Substitutions in a nanobody against a Bacillaceae tetratricopeptide repeat protein

A helical tyrosine, able to offer both an aromatic face and a hydrogen bond, distinguished the site examined on this tetratricopeptide repeat protein from Bacillaceae. The site also included small nonpolar side chains, glutamines and loop glutamates. All structures and binding outcomes described here were computed, and none was tested by experiment.

The target sequence was: MDKNQLAVKEMQEGDLEAAAKLLNEAIEENPQDPVAYTNFGNLLAAVKEEDKALRFFNKAIALDGETAAAHYGKGNIFFNQDDFDKAIDAYQTALAQGLQQADVYYMLGFSYYQKGDMSRALPSLQRSAELNPEDVDALFYYALTLAQLELVDQAVEAFEDVLKVDPHHADSFFNLGVAYAYKEQGEKAIEMFDKALAIQPDHVLSHNGKRQIEEQLKQ

The starting nanobody sequence was: EVQVVESGGGLVQPGGSLRLSCAASGFTSTSRLLRMAWYRQAPGNQHERVAIIGRDGSAEYRDSVKGRFTISRDNAKNTGYLQMNSLKSEDTAVYYCATIVFLGWQNFKLVTYWGQGTQVTVSS

Each trial altered the reference, meaning the best binder obtained up to that point, and was judged against it.

Trial 1 made I100->V in the binder's CDR3, where isoleucine lay against target Q216. Predicted binding showed a gain over the starting design. Valine kept that contact, and binder R32 now also rested on target E150, so the smaller side chain may have eased the fit. V100 was carried forward.

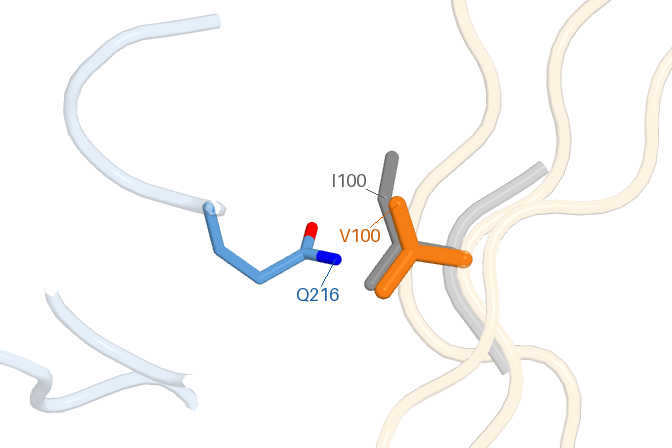
I100->V beside target Q216, with the old side chain in gray, the new one in orange and the target in blue. These views use one predicted model apiece and draw its polar contacts as dashes; only those that persist from model to model count as bonds in the text.

Trial 2 combined R55->K + L110->T. The backbone of R55, in CDR2, hydrogen-bonded to target E184, while L110, in CDR3, leaned on target Q216 and bonded through its backbone to Q212. Predicted binding strength shrank sharply. The variant could not be placed reliably on the target, and neither substitution could be singled out.

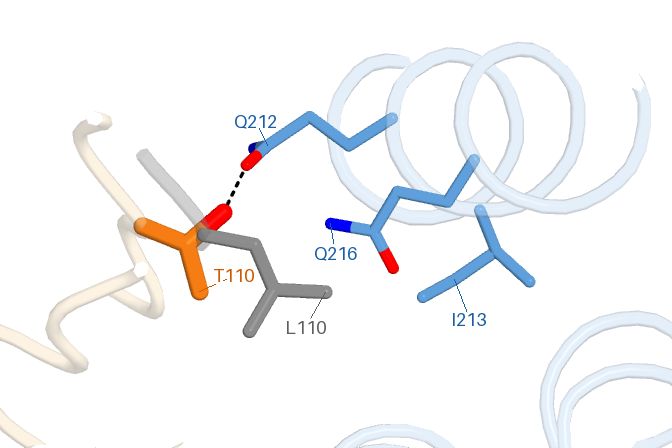
L110->T near target Q212, I213 and Q216.

Trial 3 introduced T112->H at a CDR3 threonine hydrogen-bonded to target Q216. Carrying it, the binder formed a weaker modelled interaction than the reference. No dependable structure emerged, but the larger histidine may have been unable to reproduce the hydroxyl's bonding geometry.

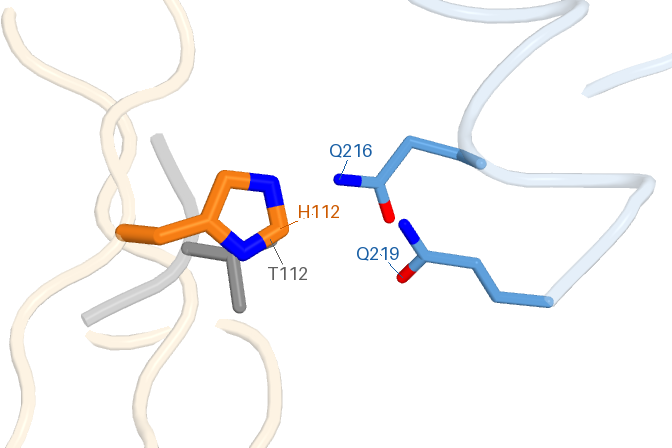
T112->H near target Q216 and Q219.

Trial 4 made F108->Y in CDR3, where the ring sat against target V178, A181, F193 and G209 and the backbone bonded to Q212. The result was a large predicted loss. The new contacts were uncertain, although burying a hydroxyl in this nonpolar patch would plausibly be costly.

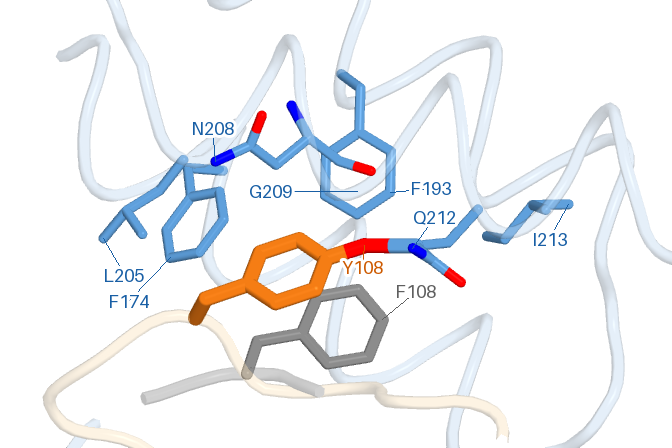
F108->Y among target F174, F193, G209 and I213.

Trial 5, L110->D, replaced the leucine that met target Q212 and Q216. Computed binding fell steeply. The complex was poorly defined, and a short, charged aspartate was probably ill suited to the leucine's role of covering Q216.

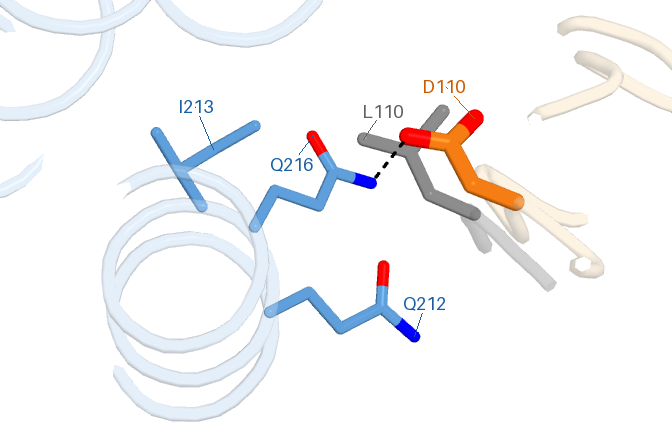
L110->D beside target Q212, I213 and Q216.

Trial 6 used R55->E to reverse the charge of the residue whose backbone bonded to target E184. The predicted interaction was far weaker than that of the reference. No trustworthy arrangement was found, but repulsion between the neighbouring glutamates offered a likely explanation.

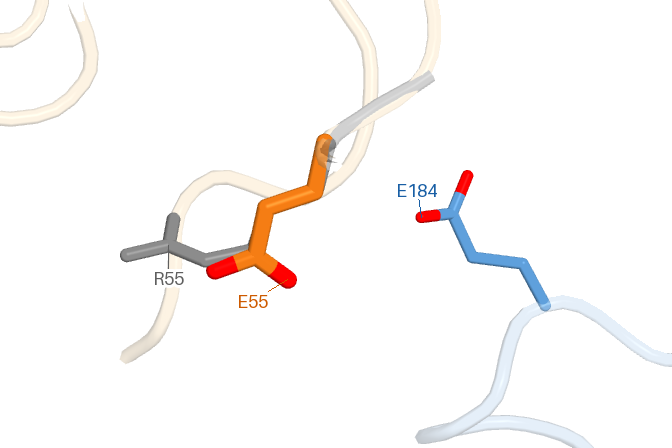
R55->E near target E184, with the variant overlaid on the reference pose.

Trial 7 made W105->E in CDR3, where tryptophan nestled against target A147, Q148, V178 and A179. Modelled binding suffered a heavy loss, with no settled position for the binder. Glutamate presumably could not replace a broad ring on this largely nonpolar surface.

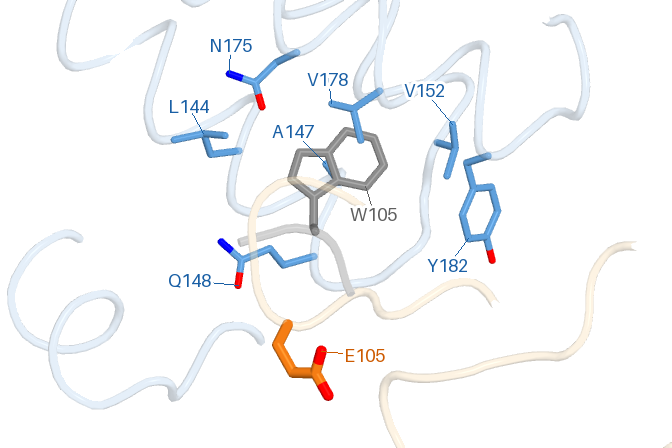
W105->E near target A147, Q148 and V178, with the variant overlaid on the reference pose.

Trial 8 paired G54->H + W105->V, changing the same tryptophan and a CDR2 glycine that grazed target E184. Expected binding strength dropped greatly. Contacts could not be assigned; valine may have left the tryptophan's space unfilled, though crowding by histidine was also possible.

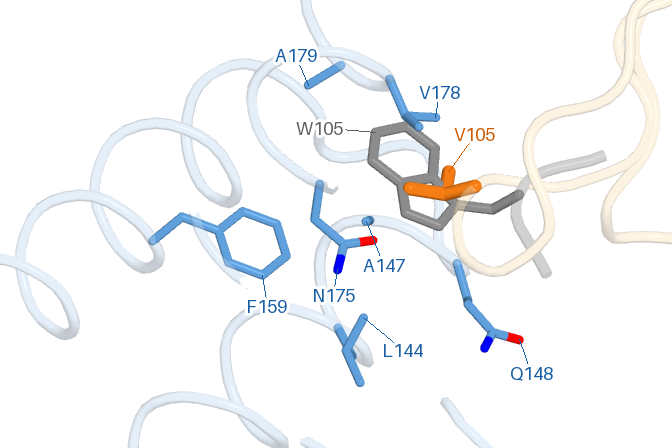
W105->V among target A147, Q148, V178 and A179.

Trial 9 made T30->G in CDR1, at a residue with no persistent target contact. With glycine, the binder formed a stronger predicted interaction than the reference. G30 only brushed target E150, and binder R32 ceased packing against that glutamate while keeping its salt bridge to it. These contacts did not explain the gain, which perhaps came from added backbone freedom. G30 joined V100 in the reference.

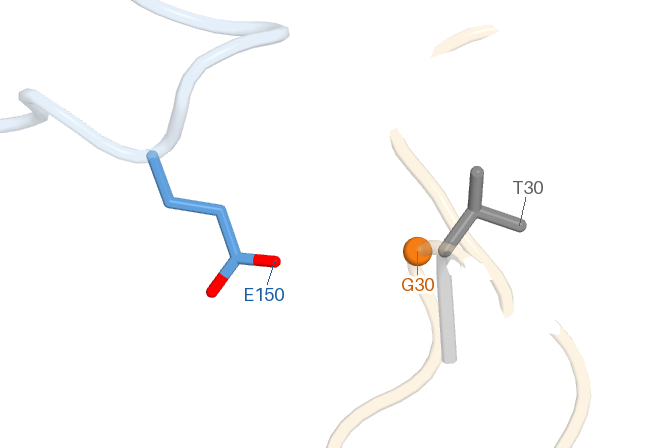
T30->G beside target E150.

Trial 10 combined R32->H + T112->P. Besides its salt bridge to target E150, R32 in CDR1 lay against and hydrogen-bonded to target Y182, the site's tyrosine; T112 now bonded to target Q216 and Q219. The prediction was a large loss, without a reliable complex. Either substitution could have removed polar contacts, and proline might also have distorted the backbone.

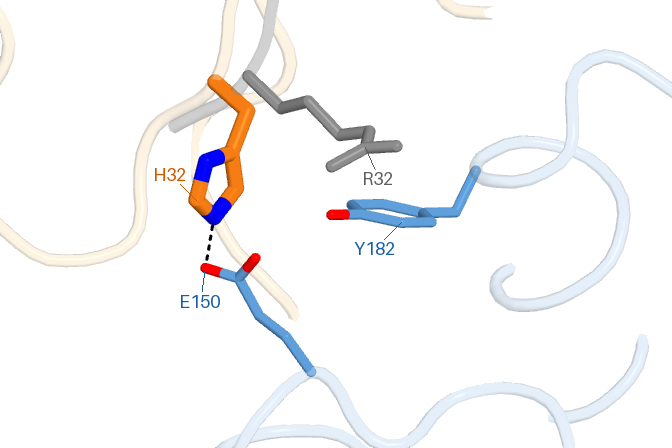
R32->H near target E150 and Y182.

Trial 11 made W105->F + K109->V in CDR3. W105 had by then added a hydrogen bond to the backbone of target A147, whereas K109 scarcely reached target Q212. Predicted binding strength shrank markedly. Phenylalanine contacted target A147, V152, V178, A179 and Y182 but lacked that bond, and V109 remained marginal. Binder F108 gained target I213, while binder L110 lost Q216. Aromatic packing alone seemed insufficient, although K109->V may have contributed.

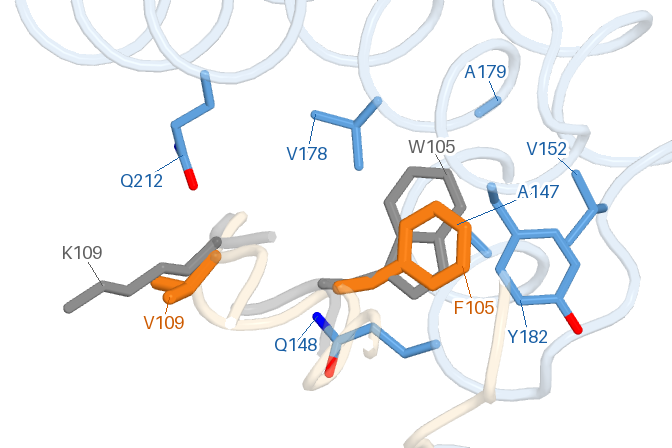
W105->F + K109->V with target A147, V178, Y182 and Q212.

Trial 12 tested L34->H + W105->Y, replacing a CDR1 leucine that rested on target E184 together with the tryptophan. The modelled interaction was far weaker than that of the reference, and its geometry was unresolved. Tyrosine may have fitted the tryptophan's place poorly, but its effect was inseparable from that of histidine.

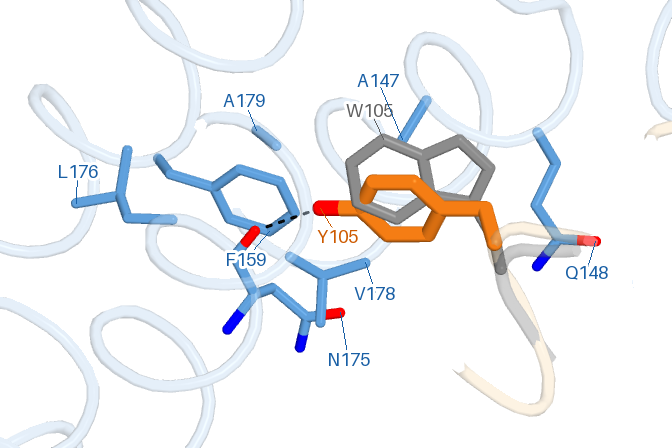
W105->Y among target A147, N175, V178 and A179.

Trial 13 made W105->V + Q106->T, altering the tryptophan and its CDR3 neighbour, which lightly touched target Q148. Computed binding showed a severe loss, and no credible placement resulted. This was consistent with a need for the large ring, though valine was again not tested alone.

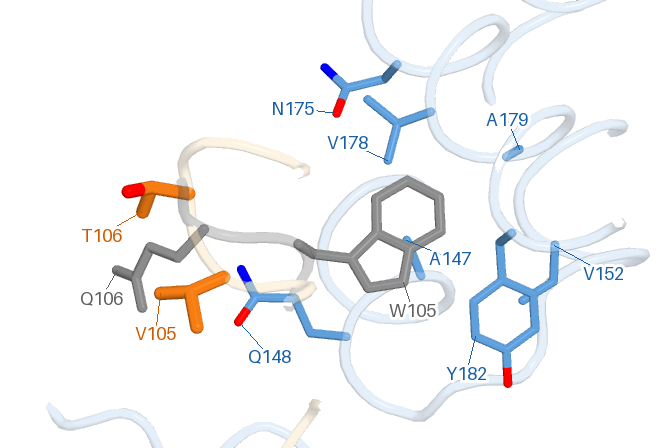
W105->V + Q106->T near target A147, Q148 and V178, with the variant overlaid on the reference pose.

Trial 14, R32->M, changed only the arginine that engaged target E150 and Y182. Predicted affinity declined sharply. Methionine still lay against Y182, and binder F108 picked up target I213, but the salt bridge and hydrogen bond were gone. The arginine's charged, hydrogen-bonding tip therefore appeared to supply what packing could not.

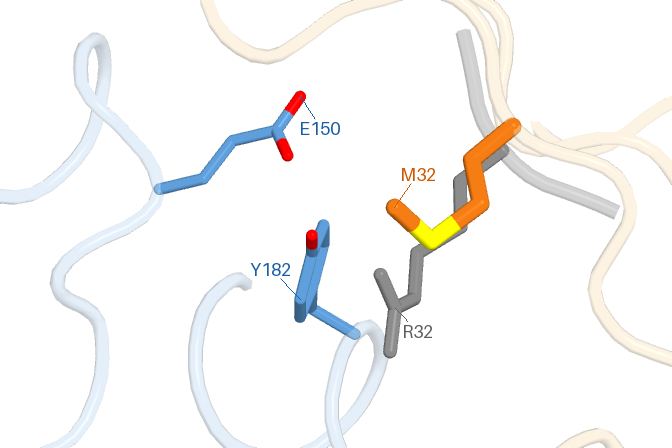
R32->M beside target E150 and Y182.

Trial 15 combined G54->A + R55->I, at the CDR2 residues that respectively skimmed and hydrogen-bonded to target E184. The binder formed a weaker predicted interaction than the reference. A54 hardly touched E184, and I55 packed against it without the backbone bond. That loss may have outweighed a new salt bridge from binder R35 to E184 and a contact between binder F108 and target I213, though neither substitution was isolated.

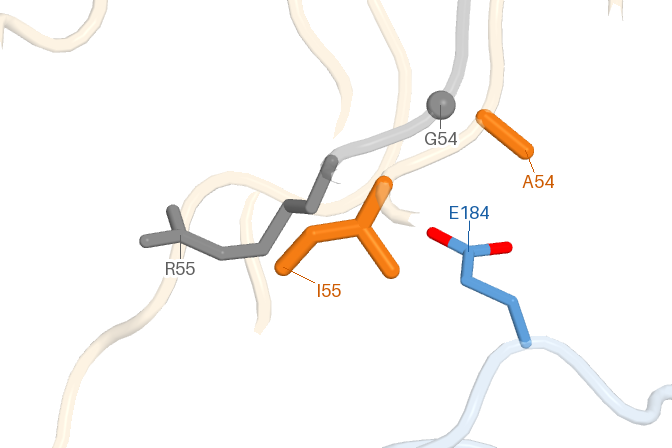
G54->A + R55->I beside target E184.

Trial 16 made R35->S + Q106->L. R35, in CDR1, had only glancing contact with target E184 and Q216, as did Q106 with target Q148. The result was a predicted gain over the reference. The S35 backbone hydrogen-bonded to E184, and L106 settled against Q148, which binder W105 relinquished. A closer approach by serine or better packing by leucine could each have helped, and both were retained.

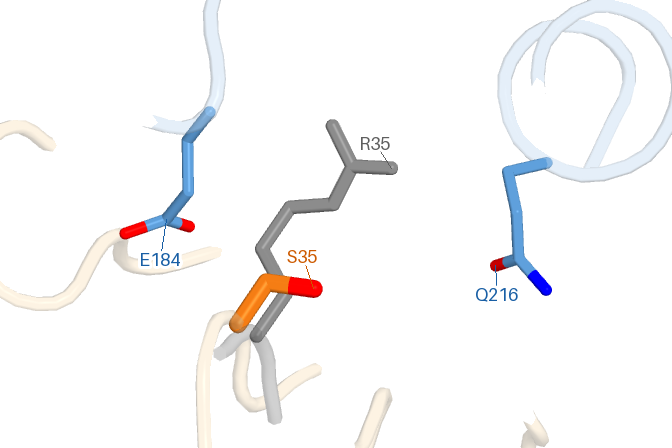
R35->S near target E184 and Q216.

The best design overall carried T30->G + R35->S + I100->V + Q106->L. It was predicted to bind far better than the start, with moderate confidence in the modelled interface.

Its sequence was: EVQVVESGGGLVQPGGSLRLSCAASGFTSGSRLLSMAWYRQAPGNQHERVAIIGRDGSAEYRDSVKGRFTISRDNAKNTGYLQMNSLKSEDTAVYYCATVVFLGWLNFKLVTYWGQGTQVTVSS

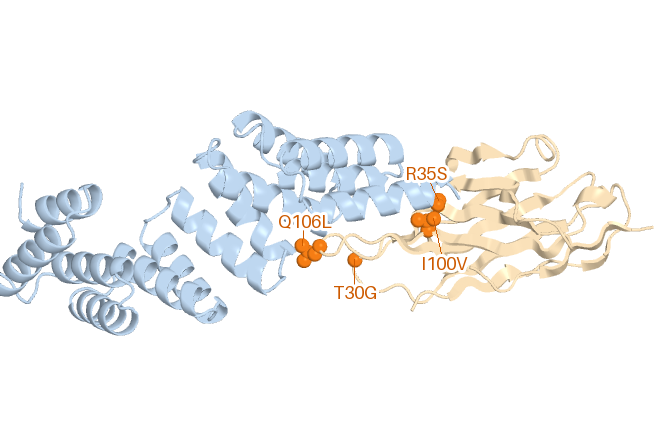
The whole final complex, with the target in pale blue, the binder in pale orange and side chains differing from the start as orange spheres.

Taken together, the predictions favoured an aromatic CDR3 laid across the target's helices: W105 on target A147, V152, V178 and A179, with a hydrogen bond to N175, and F108 on target V178, A181, F193 and G209. Binder F102, never varied, covered target V178 and Y182. Around this core they favoured arginine at binder position 32 for bonding to target Y182, although its salt bridge to E150 was absent from the final model. The target's glutamines were best met by aliphatic side chains at binder positions 100 and 110 and a small hydroxyl-bearing one at 112. Glycine was preferred at binder position 30, arginine at 55 near target E184, and serine at 35 jointly with leucine at 106. The changes to avoid were acidic residues at binder positions 55, 105 and 110, a hydroxyl on the ring at 108, histidine at 112, and loss of R32 or W105, since every variant lacking either was predicted to bind far more weakly.